# Design review: a minibinder against a DUF2760 domain-containing protein

Target, a DUF2760 domain-containing protein (possibly a single domain of it): MTDMNPGFFGRIGIAFGVFFGVLGNAAFAGRVQRLREAPEAPDFAPETPKPAAAPVEPAPAPVPPAPSALTEASPVAALQLLGLLQRDARFIDFVEEDIVNYSDADIGAAARLVHDGCRAVLREHFTVKPVRSEAEGSRITLQEGFDASAVRLTGNVVGKAPFNGSISHRGWKVEDTRLPKLAPSHDASIVAPAEVEL

Starting binder, 85 residues: SDDRDRKVVYFQRISVDGLRIWVFIYKDRDGRFHFLFSPAKPVELRFRDGVLRFRYKGHRWTIRVRAEEDDGRVRLRYRIRREDD

Computed backbone of the complex, before any changes:
Amino acid sequence: MTDMNPGFFGRIGIAFGVFFGVLGNAAFAGRVQRLREAPEAPDFAPETPKPAAAPVEPAPAPVPPAPSALTEASPVAALQLLGLLQRDARFIDFVEEDIVNYSDADIGAAARLVHDGCRAVLREHFTVKPVRSEAEGSRITLQEGFDASAVRLTGNVVGKAPFNGSISHRGWKVEDTRLPKLAPSHDASIVAPAEVEL
Amino acid sequence: SDDRDRKVVYFQRISVDGLRIWVFIYKDRDGRFHFLFSPAKPVELRFRDGVLRFRYKGHRWTIRVRAEEDDGRVRLRYRIRREDD
Repeated sequence: MTDMNPGFFGRIGIAFGVFFGVLGNAAFAGRVQRLREAPEAPDFAPETPKPAAAPVEPAPAPVPPAPSALTEASPVAALQLLGLLQRDARFIDFVEEDIVNYSDADIGAAARLVHDGCRAVLREHFTVKPVRSEAEGSRITLQEGFDASAVRLTGNVVGKAPFNGSISHRGWKVEDTRLPKLAPSHDASIVAPAEVEL
Repeated sequence: SDDRDRKVVYFQRISVDGLRIWVFIYKDRDGRFHFLFSPAKPVELRFRDGVLRFRYKGHRWTIRVRAEEDDGRVRLRYRIRREDD
């Protein structure tokens, strides 16, 4: 039987790591304590979160564990968009280039191709509109309760609504998304296949 | 420089022994593909009959290029060869 346990000097490193970990992390200290008190028990089981011990009797089905306070989005749509930008705009090829050694004219030619391709991707797959319809530079008044996720205040922000200011940038909002259906996910991380010439 | 005003439909970087060369493809009004080359270092490039020729790091190099259109998308196809001196 192959012994995968650390050697003497490896055990010394572990001992110091555990020592400082215990001092700096109460949850870690608890795990170490449980390990020492039951050395044959699995040491990788996380503390099982109990459902909140609510007095509410009618919670009949277990709620799946909540995600973190932020919703965890699948990366698949982002990878798909990156693939569309590479397919139609050579986006990754351009961004991954070190452009310092090329002439301004050649950088410009590449940039115009990338720009046209990116525009085509946006037009085909999204409906993108400004958040604000007013011209940039226009004076506006933001009433109490304005949507702070859609409008960001800058400058010397003091007091409370209503705020009087000028639009420095109209913002962008996506009103419609038309992404292609995905093939089965047999490697979503490959956003563009390698090409081999025979 | 007038070639830069044409509609470029593809670009790709080729690397040959550390020399980076941007390859541009543009399509003329007759639907024929043309190539332009931009090396990242000052290297004299000669292009004729689909073959790019140059000297770099003591060797002669050839790169045969062609454009392929599939489903409305243009792609570069190429082969690099080091010629014996």

The site is largely helical and rich in acidic residues. Binder strands 1 to 3 cover its main patch: Tyr10 and Phe11 meet target Arg90, Trp22 and Phe24 lie against the surface around target Asp106 and Ala110, and Ser38 hydrogen-bonds to that aspartate. Arginines on binder strands 6 and 7 reach the target's C-terminal Glu195 and Glu197. All structures and binding effects described here are computed, and none is measured.

Each variant carries a replacement in the binder and is compared with the parent sequence, the best design up to that point.

Variant 1. Phe11Trp comes out ahead in the prediction. This strand 1 position keeps its backbone hydrogen bond to target Arg90 and its packing against Asp93 and Ala110, while the larger indole also reaches target Phe94 and Glu97. Binder Gln12 gains contact with target Arg90, although binder Arg20 loses its salt bridge to Glu97 and binder Ser38 its packing against Asp106. The wider aromatic coverage probably outweighs those losses, and Trp11 is carried forward.

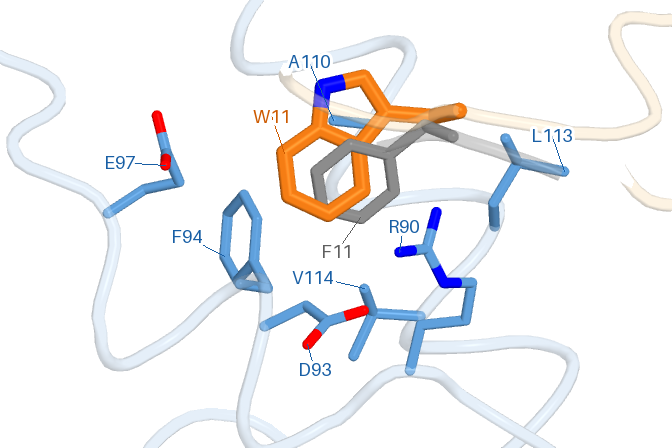
Phe11Trp beside target Arg90, Asp93, Phe94, Glu97 and Ala110, with the old side chain gray, the new one orange and target residues blue. Only one of the repeated predictions is pictured each time, with dashes for its possible hydrogen bonds; a bond that most other predictions lack is treated as absent in the text.

Variant 2. Trp22Ala scores far below the parent sequence. From strand 2, the tryptophan hydrogen-bonds to target Glu97 and Tyr102 and also rests against Ile99, Asp106, Ile107 and Ala110. With alanine, no reliable bound arrangement is predicted, presumably because a methyl group supplies neither the surface nor the polar contacts. Trp22 stays.

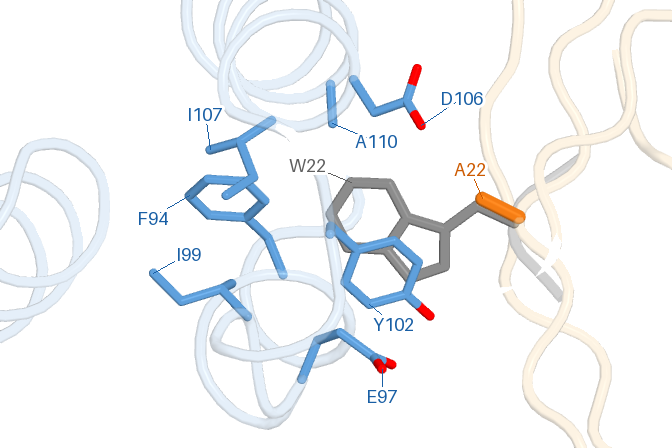
Trp22Ala with target Glu97, Ile99, Tyr102, Asp106 and Ile107.

Variant 3. With Arg77Pro, the design falls behind in the prediction. The strand 7 arginine forms a salt bridge with target Glu195, whereas proline only grazes target Glu197. The lost charge pairing is a likely cause, and proline may also disturb the strand, since it has no backbone NH to offer. The arginine is retained.

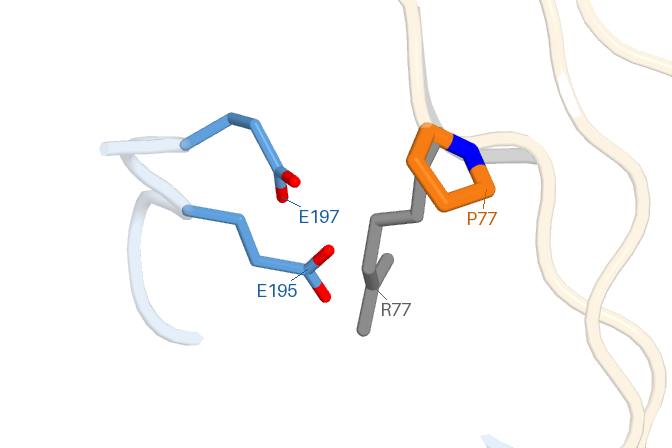
Arg77Pro near target Glu195 and Glu197.

Variant 4. Ser38Leu lands far behind the parent sequence and is dropped. The serine on strand 3 hydrogen-bonds to target Asp106, while the leucine variant cannot be placed on the target with confidence. Leucine has no hydroxyl, and its nonpolar bulk may crowd the carboxylate or shield it from water.

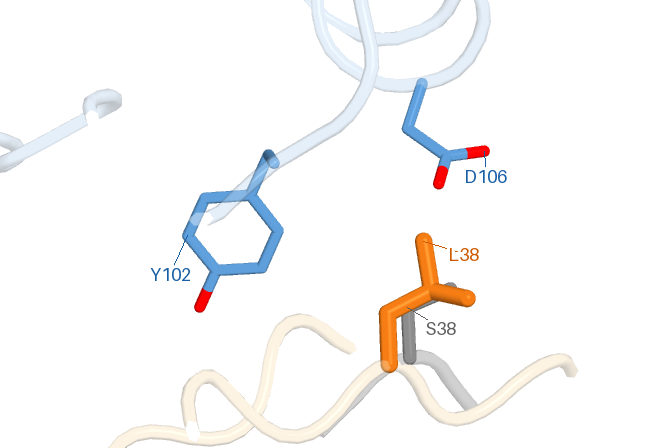
Ser38Leu with target Tyr102 and Asp106.

Variant 5. Leu36His scores above the parent sequence. The leucine, also on strand 3, makes no consistent target contact, but histidine forms a hydrogen bond to target Asp106. An added polar partner for this carboxylate plausibly explains the gain. His36 joins Trp11 in the parent sequence.

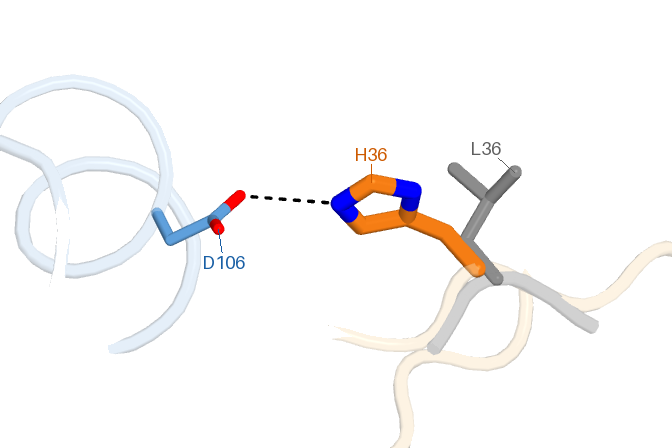
Leu36His beside target Asp106.

Variant 6. Ala67Val leaves the prediction about level. Neither side chain at this strand 6 position has a lasting contact with the target. The salt bridge between binder Arg73 and target Asp88 disappears at no evident cost, which suggests that it contributes little. Ala67 remains.

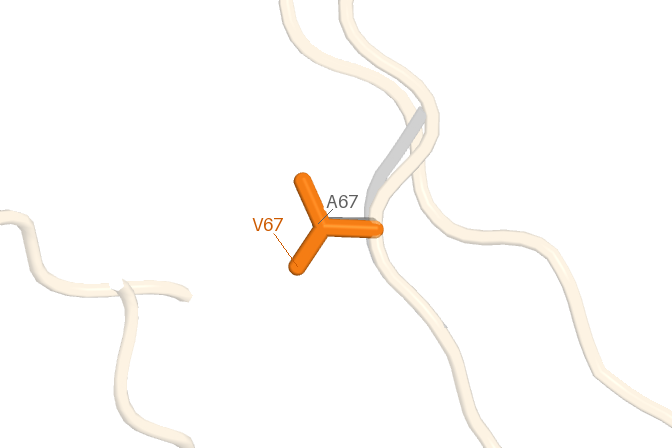
Ala67Val, with no target residue near enough to be drawn.

Variant 7. Trp11Tyr comes out far behind in the prediction. Tyrosine preserves the contacts with target Arg90, Phe94 and Ala110, adds a hydrogen bond to the Phe94 backbone and touches Leu113, but gives up Asp93 and Glu97. Target Glu97 also loses its packing with binder Arg13 and its hydrogen bond with binder Trp22. The losses around this glutamate may matter more than the new contacts, and Trp11 is kept.

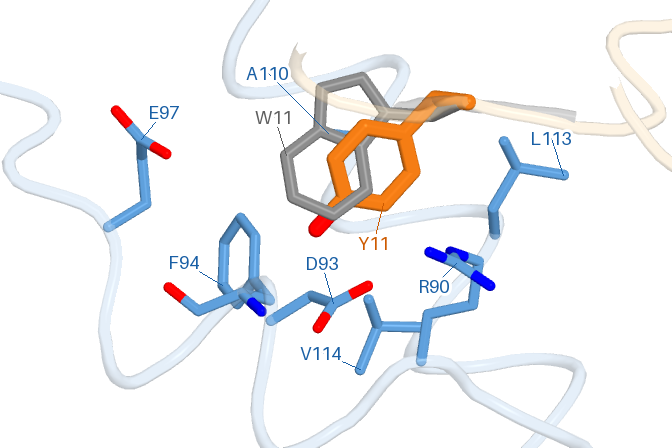
Trp11Tyr among target Arg90, Asp93, Phe94, Glu97, Ala110 and Leu113.

Variant 8. Val8Phe scores about the same as the parent sequence. Valine on strand 1 already touches target Leu113, and phenylalanine extends the contact to target Ala109. The extra nonpolar contact brings no predicted benefit, so the replacement is not carried forward.

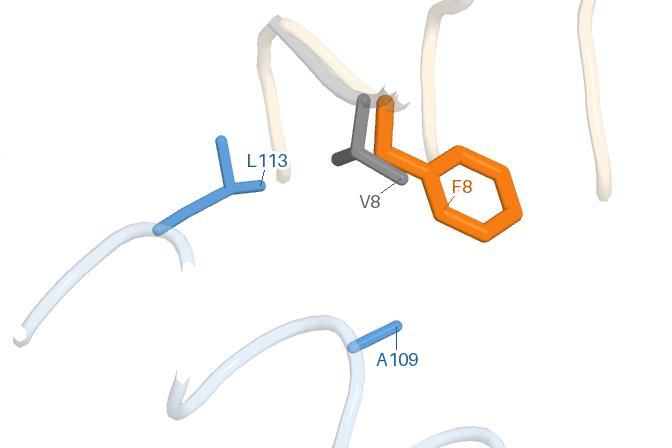
Val8Phe with target Ala109 and Leu113.

Variant 9. Trp22Tyr puts the design far below the parent sequence. The tryptophan's contacts, spanning target Glu97 to Ala110, give way to a complex too uncertain to interpret. An aromatic ring with a hydrogen-bond donor is apparently not enough, perhaps because the site depends on the indole's shape and the position of its NH. Trp22 is retained.

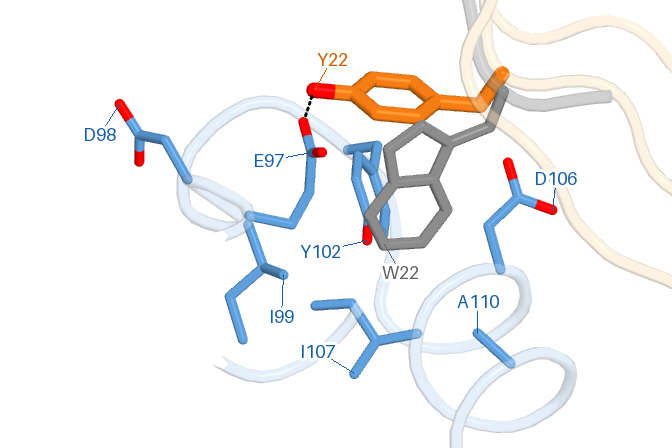
Trp22Tyr with target Glu97, Ile99, Tyr102, Asp106 and Ala110.

Variant 10. Arg79His makes no appreciable difference to the prediction. In the parent sequence, this strand 7 arginine only brushes target Leu198, and histidine instead lies against target Glu197. Both contacts seem to be of little consequence, and the parent sequence is unchanged.

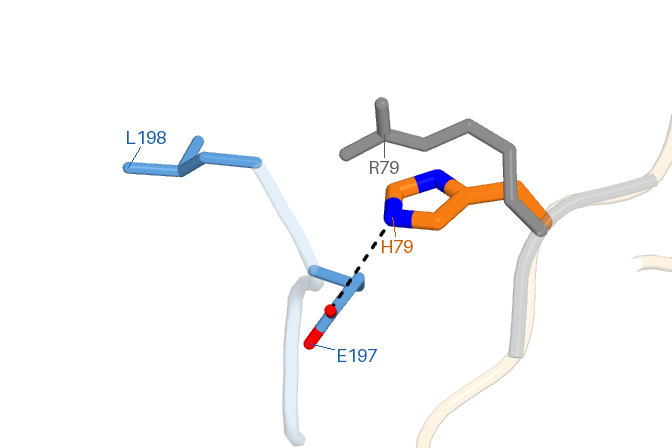
Arg79His near target Glu197 and Leu198.

Variant 11. Arg79Ile comes out roughly even with the parent sequence and is not adopted. Isoleucine gives up the marginal contact with target Leu198 and finds no stable substitute. A positive charge therefore appears dispensable here, despite the acidic target residues nearby.

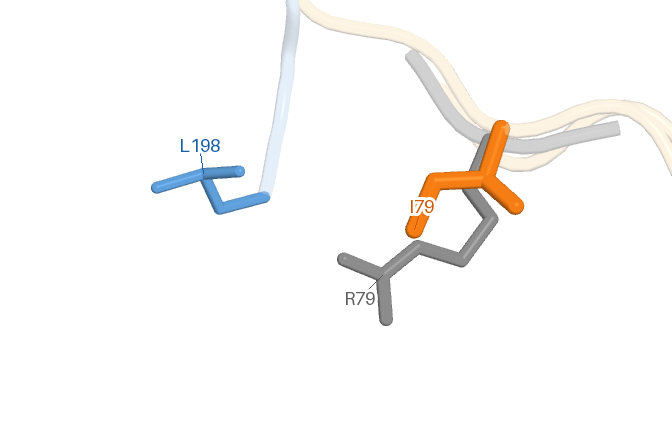
Arg79Ile near target Leu198.

Variant 12. Trp22Ile scores far below the parent sequence. Of the tryptophan's contacts, isoleucine keeps only the packing against target Tyr102, and the hydrogen bonds are gone. Binder Trp11 also trades its contact with target Glu97 for one with Leu113. Hydrophobic character alone seems unable to stand in for the broad indole, which stays.

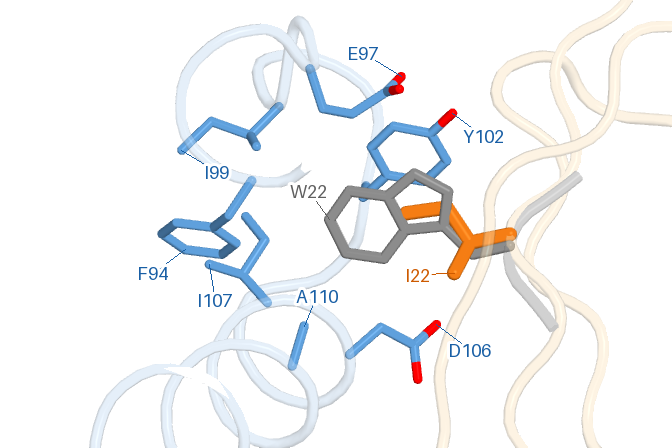
Trp22Ile with target Glu97, Ile99, Tyr102, Ile107 and Ala110.

Variant 13. With Trp11Gln, the design comes out behind in the prediction. Glutamine holds the backbone hydrogen bond to target Arg90 and the contact with Ala110, but no longer covers Asp93, Phe94 or Glu97. That lost packing is the likely cost, though the contacts do not clearly explain why tyrosine fares worse than glutamine. Trp11 remains.

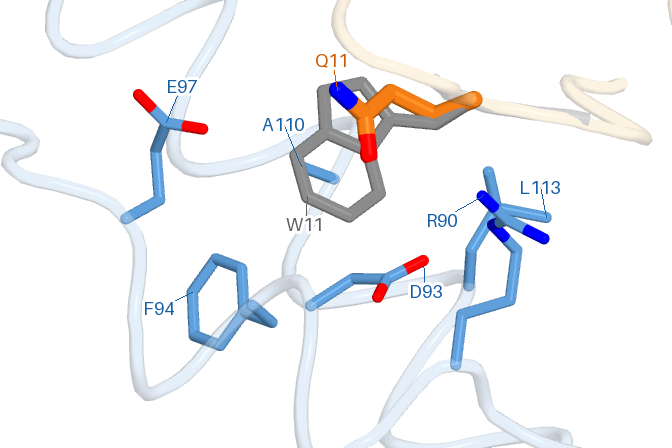
Trp11Gln among target Arg90, Asp93, Phe94, Glu97 and Ala110.

Variant 14. Arg13Pro moves ahead of the parent sequence in the prediction. Proline on strand 1 forfeits the salt bridge to target Glu97, yet still packs against that residue and adds target Asp93. Elsewhere, binder Ala40 gains contact with target Asn101 and binder Arg77 with target Glu197, while binder Arg20 loses a hydrogen bond to the backbone of target Asp98. The compact ring may fit this surface better or steady the local backbone. Pro13 is carried forward.

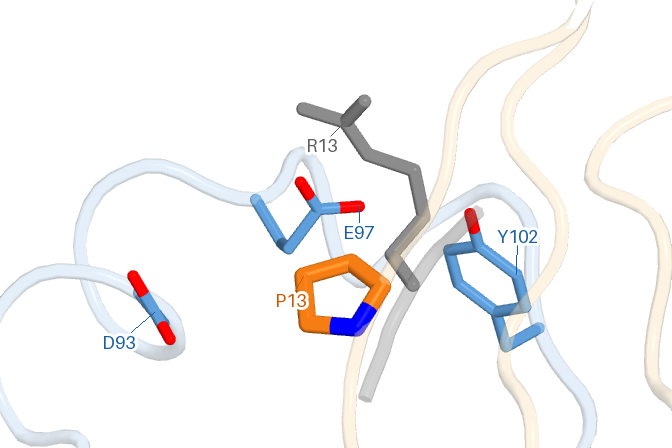
Arg13Pro with target Asp93, Glu97 and Tyr102.

Variant 15. Arg79Leu scores on a par with the parent sequence. The arginine's faint contact with target Leu198 goes, leucine makes no persistent contact of its own, and binder Arg77 stops packing against target Glu197. As with histidine and isoleucine, the position looks tolerant, and Arg79 is left in place.

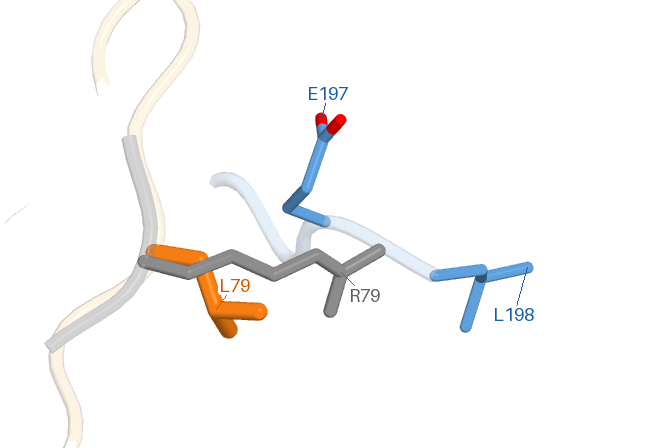
Arg79Leu near target Glu197 and Leu198.

The best design in the series is variant 14, which carries Phe11Trp + Arg13Pro + Leu36His. It scores far above the starting binder, and its interface is predicted with confidence.

Final sequence: SDDRDRKVVYWQPISVDGLRIWVFIYKDRDGRFHFHFSPAKPVELRFRDGVLRFRYKGHRWTIRVRAEEDDGRVRLRYRIRREDD

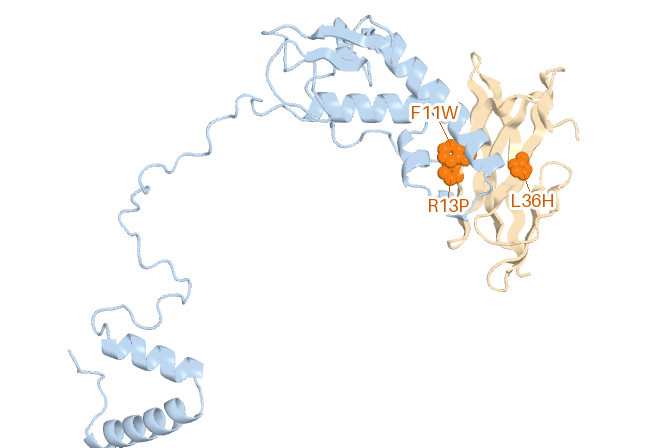
The whole final complex, with the target pale blue, the binder pale orange and the side chains of Phe11Trp + Arg13Pro + Leu36His as orange spheres.

For this target, the predictions favor an interface built on tryptophans at binder positions 11 and 22. Trp11 covers target Asp93, Phe94, Glu97 and Ala110, and Trp22 combines broad packing with hydrogen bonds to target Glu97 and Tyr102. Every smaller side chain tried at either position scores lower, including tyrosine. Target Asp106 is best met by polar partners, here binder His36 and Ser38, and leucine is disfavored at both positions, strongly so at 38.

Although the site is acidic, the predicted value of an arginine depends on where it sits. Proline is preferred at binder position 13 but is best avoided at 77, where arginine pairs with the target's C-terminal glutamates. Binder positions 8, 67 and 79 accept the replacements tried without gain. Above all, the predictions favor keeping both indoles against the target's helical patch, with hydrogen-bonding side chains facing its Asp106.